Student: The site mixes charged side chains with aromatic rings across helices, strands and loops. How does a binder cover such a surface without burying a charge unpaired?

Tutor: That is the problem posed by this DNA-binding protein from Thermotogae. The structures and outcomes we discuss are computed predictions, with nothing measured.

Student: Our binder is a nanobody, and both chains are numbered sequentially.

Target: MIYRETDDILFVRLDNHEDFYESLQKVLVDTGTKSGIVINGIGMLRDFELGWFNIQCTRYEKKRYSMPHELLSLQGNIALKNGEIFIHLHASLAGPSNEAFGGHLFGGAVCNTAEIFILKTPGLSLKRGEGELFNPLI

Starting nanobody: QVQLVESGGGLVQAGGSLRLSCVVSGSTSSSYRVGWYRQAPGKQRELVAAIGGAGSTEYVDSVKGRFTISKDNAKKTVYLQMNSLKPEDTADYFCNLRSYHSDEDNVWGQGTQVTVSS

What happens with S30M+R33E, both in the binder's CDR1?

Tutor: Predicted binding is greatly reduced, with no reliable pose. S30 hydrogen-bonds to target E49, and R33 forms a salt bridge with target E84. Methionine lacks the hydroxyl and glutamate would put like charges together, so either could be responsible. We keep the start as the working design.

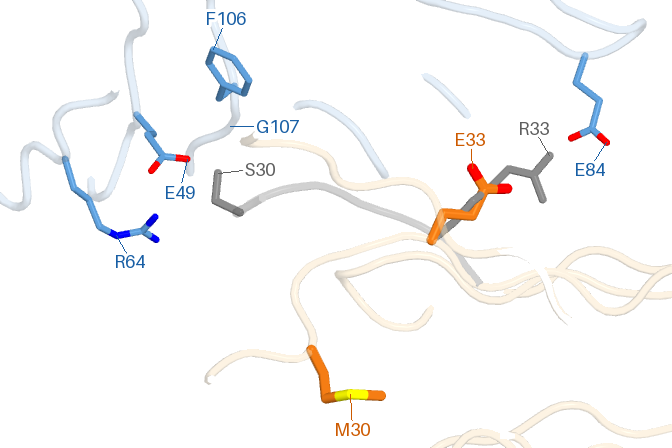
S30M+R33E laid onto the earlier pose near target E49 and E84, with old side chains gray, new ones orange and target residues blue. Each close-up shows one of several predicted models, with close polar atoms joined by dashes; the text follows the consensus of the predictions, so the two can differ.

Student: What about S56T in CDR2?

Tutor: Predicted binding is essentially unchanged. Threonine keeps serine's backbone and side-chain hydrogen bonds to target E22 and adds packing against E22 and K26. The extra methyl seems merely tolerated, and the change is set aside.

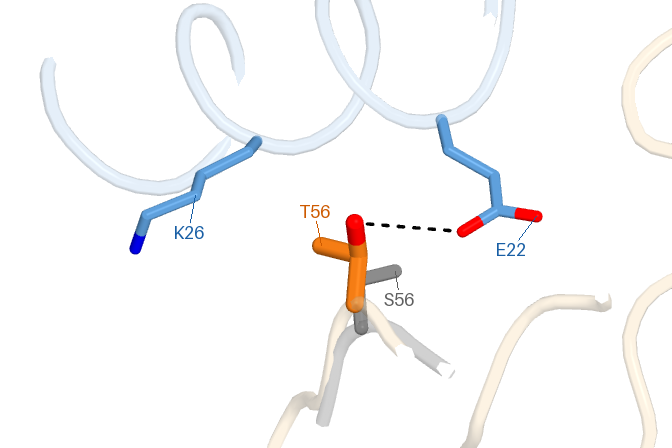
S56T beside target E22 and K26.

Student: And S30Y+D103I?

Tutor: It ranks far lower, and its placement is uncertain. Besides altering the contact with target E49, it removes a CDR3 aspartate that pairs with target K81 and hydrogen-bonds to N135. Isoleucine's side chain can do neither, though the tyrosine's bulk may also matter.

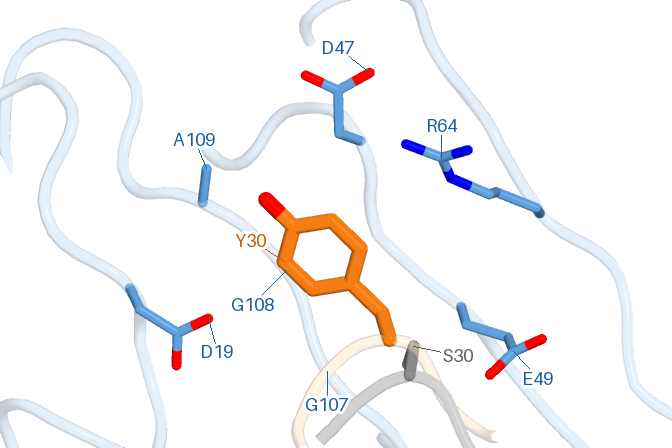
S30Y near target D19, E49 and R64.

Student: How does H101T in CDR3 fare?

Tutor: It comes out ahead in the prediction and becomes the working design. Histidine packs against target Y21 and F106 and hydrogen-bonds to H104 and the F106 backbone. Threonine gives up that last bond but keeps the packing, and forms new hydrogen bonds to Y21, H104 and the I87 backbone. A small hydroxyl-bearing side chain apparently suits these closely spaced partners.

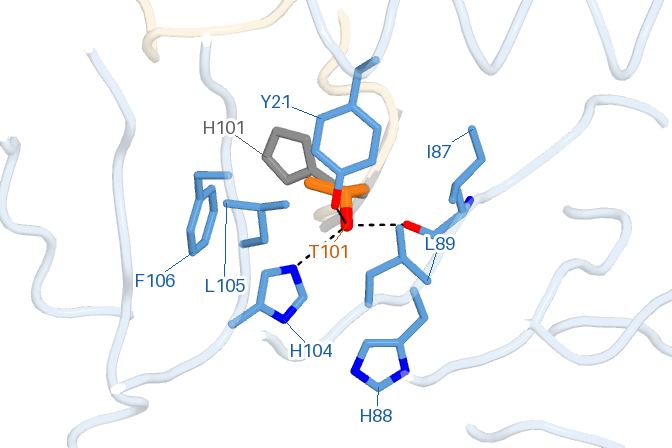
H101T among target Y21, I87, H104 and F106.

Student: What does Y100V do next door?

Tutor: This is expected to be a much weaker binder, with no dependable pose. The tyrosine lies against target Y21, E22 and Q25 on a helix, while its backbone bonds to that of I87 on a strand. Valine is probably too short to reproduce the ring's packing.

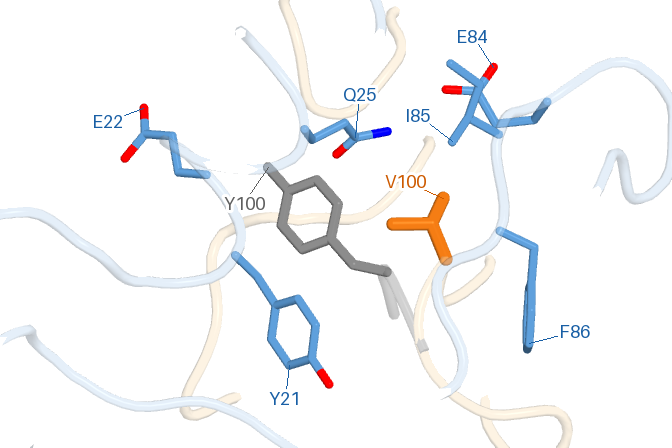
Y100V beside target Y21, E22 and Q25.

Student: Suppose we make S31R+D103R?

Tutor: The pair underperforms badly in silico, leaving the pose unresolved. S31, in CDR1, rests against target Y21, where arginine may be awkward. At binder position 103, it would bring positive charge to target K81 in place of a salt bridge. Their shares of the loss are unknown.

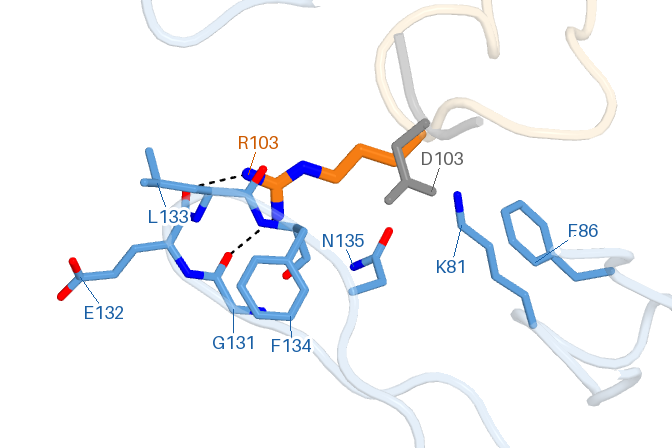
D103R near target K81 and N135.

Student: What about S30K+Y100P?

Tutor: It falls far behind in the prediction, without a credible pose. Lysine might seem a good partner for target E49, but proline removes both the ring at binder position 100 and a backbone NH. That could mask anything the lysine offers.

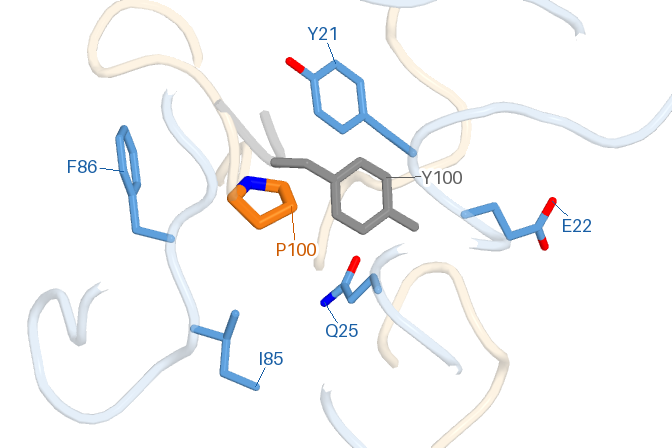
Y100P near target Y21, E22 and Q25.

Student: And R98H+S102L+D103N, all in CDR3?

Tutor: Predicted binding is sharply reduced, and the model cannot place the binder with confidence. R98 pairs with target E84, S102 sits against F106, and D103 pairs with K81. Weakening two charge pairs while enlarging the serine offers several possible causes.

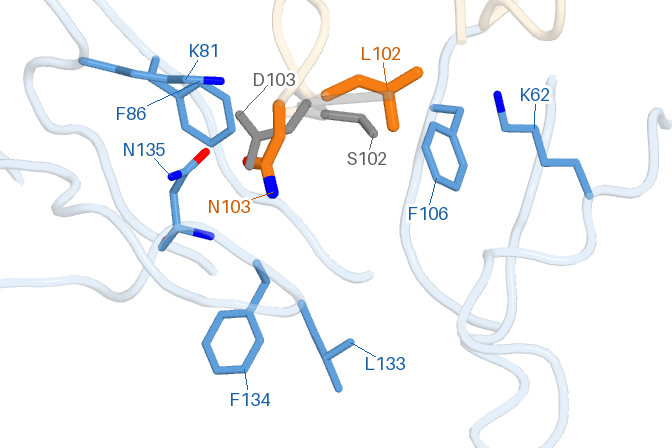
S102L+D103N near target K81, F106 and N135.

Student: What does A54K do in CDR2?

Tutor: It ranks about level and is not kept. The backbone hydrogen bond to target E22 survives, and lysine adds packing against D19 and E22. No salt bridge appears, despite the opposite charges.

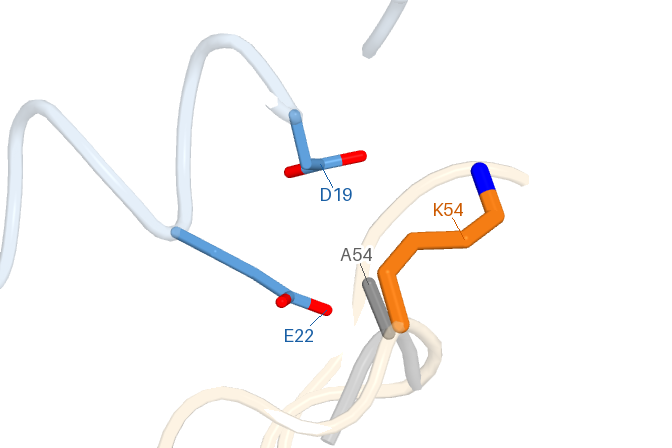
A54K beside target D19 and E22.

Student: How about S31F+E58M+E104F?

Tutor: Predicted binding hardly moves, so the working design stays. F31 trades target Y21 for a patch including E49, R64 and F106, while M58, like the glutamate, only grazes Q25 and V29. F104 packs against target F53, Y60, L133 and F134, but gives up a salt bridge to K62 and a hydrogen bond to the Y60 backbone. Binder S30 also leaves E49. New packing may simply offset lost polar contacts.

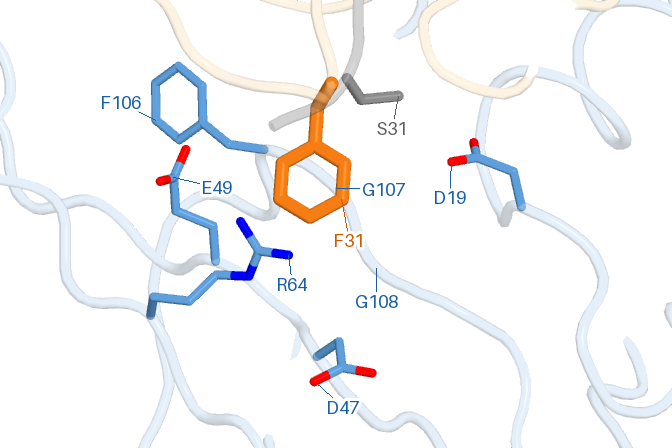
S31F near target E49, R64 and F106.

Student: And S31G+S56T+E58Q?

Tutor: This set outperforms the working design in silico and replaces it. G31 gives up packing on target Y21 and just brushes F106 and G107, T56 holds E22, and Q58 remains peripheral. Elsewhere, binder S29, A54 and D103 gain packing on target K62, D19 and F86, respectively. The loops may settle better, but no single change can take the credit, and S56T alone was neutral.

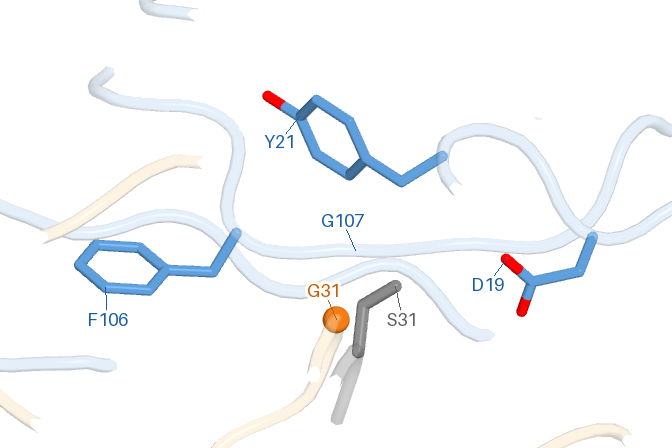
S31G near target Y21, F106 and G107.

Student: What happens with R33G by itself?

Tutor: It ranks far lower. The salt bridge to target E84 disappears, the pose shifts, and binder S29 and S30 lose their contacts with K62 and E49. The arginine probably helps position the whole binder, which also fits the result with R33E.

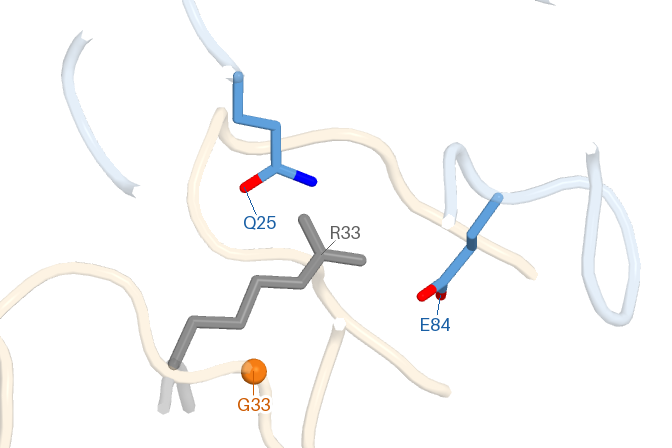
R33G near target Q25 and E84.

Student: What about G53H+T101W+E104S?

Tutor: We expect a weaker binder and keep the working design. In CDR2, H53 retains the backbone bond to target E22. W101 packs against target H88 and H104 but loses threonine's hydrogen bonds, and S104 lets go of Y60 and K62. Those CDR3 losses are plausible causes, though neither is isolated.

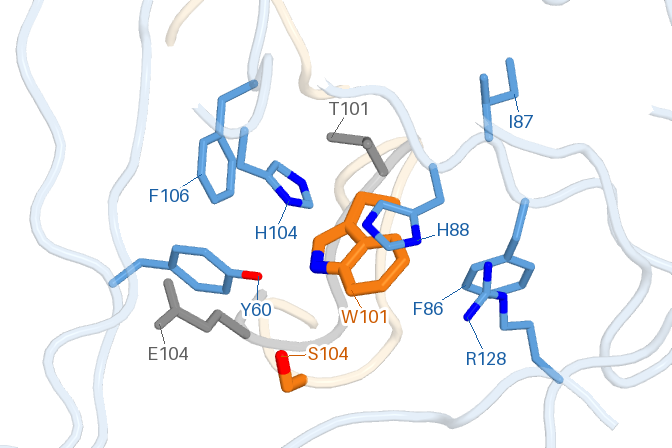
T101W+E104S near target Y60, H88 and H104.

Student: And G53L alone?

Tutor: Predicted binding is improved, and we carry it forward. Leucine keeps the backbone bond to target E22 and adds no contact of its own. Binder G55 gains a backbone bond to E22, T56 packs against K26 and Y32 bonds to K62, while S29 and S30 release K62 and E49. Replacing a flexible glycine may favor a useful CDR2 shape.

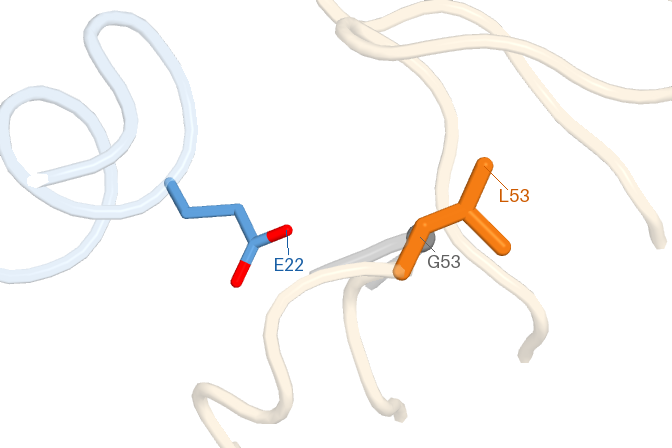
G53L beside target E22.

Student: What does T28I+A54K give?

Tutor: It ranks higher and becomes the working design. Binder position 28, in CDR1, has no stable target contact before or after. K54 keeps the backbone bond to target E22 and packs there, where alanine touched D19. Binder S30 gains packing on G107, and R98 loses its salt bridge to E84. These contacts do not clearly explain the gain, particularly since A54K was neutral in an earlier background.

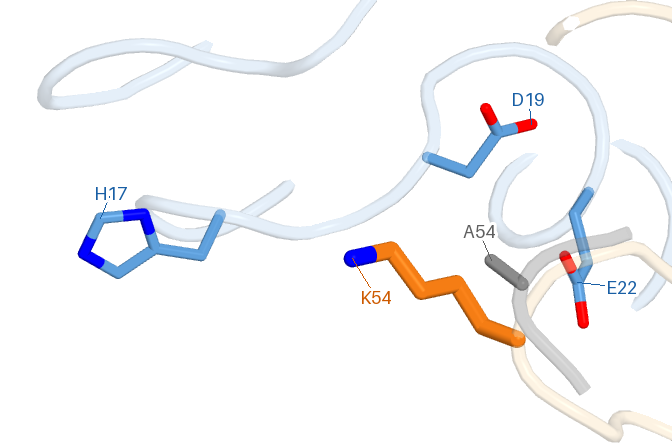
A54K near target H17, D19 and E22.

Student: And G31L+Y100I+S102T?

Tutor: That comes out far behind in the prediction, with no trustworthy pose. It adds bulk where G31 skims the target and where S102 meets target F106, and it removes the tyrosine. Given Y100V, the missing ring is a likely contributor.

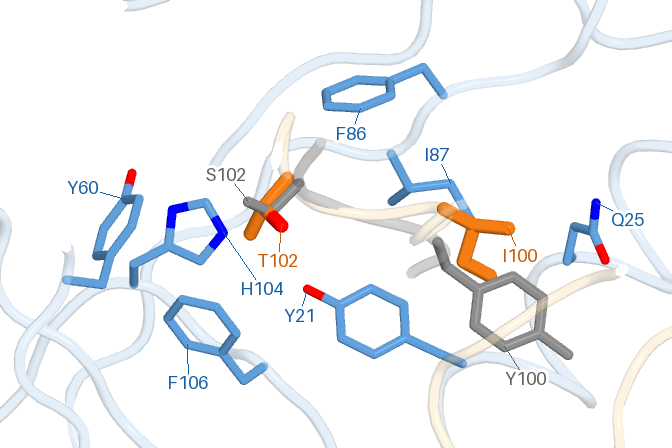
Y100I+S102T near target Y21, Q25 and F106.

Student: Which design is best overall?

Tutor: The one carrying T28I+S31G+G53L+A54K+S56T+E58Q+H101T. It ranks far above the start, with a confidently predicted interface.

Its sequence: QVQLVESGGGLVQAGGSLRLSCVVSGSISSGYRVGWYRQAPGKQRELVAAIGLKGTTQYVDSVKGRFTISKDNAKKTVYLQMNSLKPEDTADYFCNLRSYTSDEDNVWGQGTQVTVSS

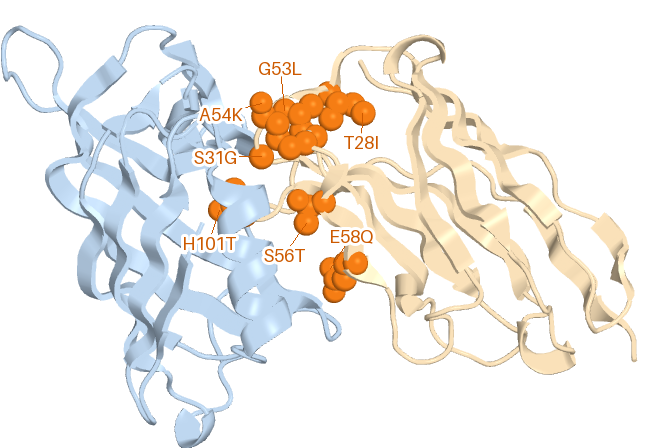
The final complex, with the target pale blue, the binder pale orange and side chains that differ from the start as orange spheres.

Student: So what does this target want from a binder?

Tutor: The predictions favor tyrosine at binder position 100, against target Y21, E22 and Q25, and a small hydroxyl-bearing threonine at 101, reaching Y21, I87 and H104. They favor arginine at 33 for target E84, which framework Y37 also contacts. CDR2 positions 53 to 56 hold target E22 through their backbone, with leucine preferred to glycine at 53 and a hydroxyl at 56 adding a bond.

Keeping binder S102 against target F106 and D103 against K81 looks prudent, although neither was changed alone. Positions 31 and 104 seem more accommodating. The predictions argue against removing the ring at 100 or the positive charge at 33, and against assuming that more hydrophobic contact is enough to improve a design.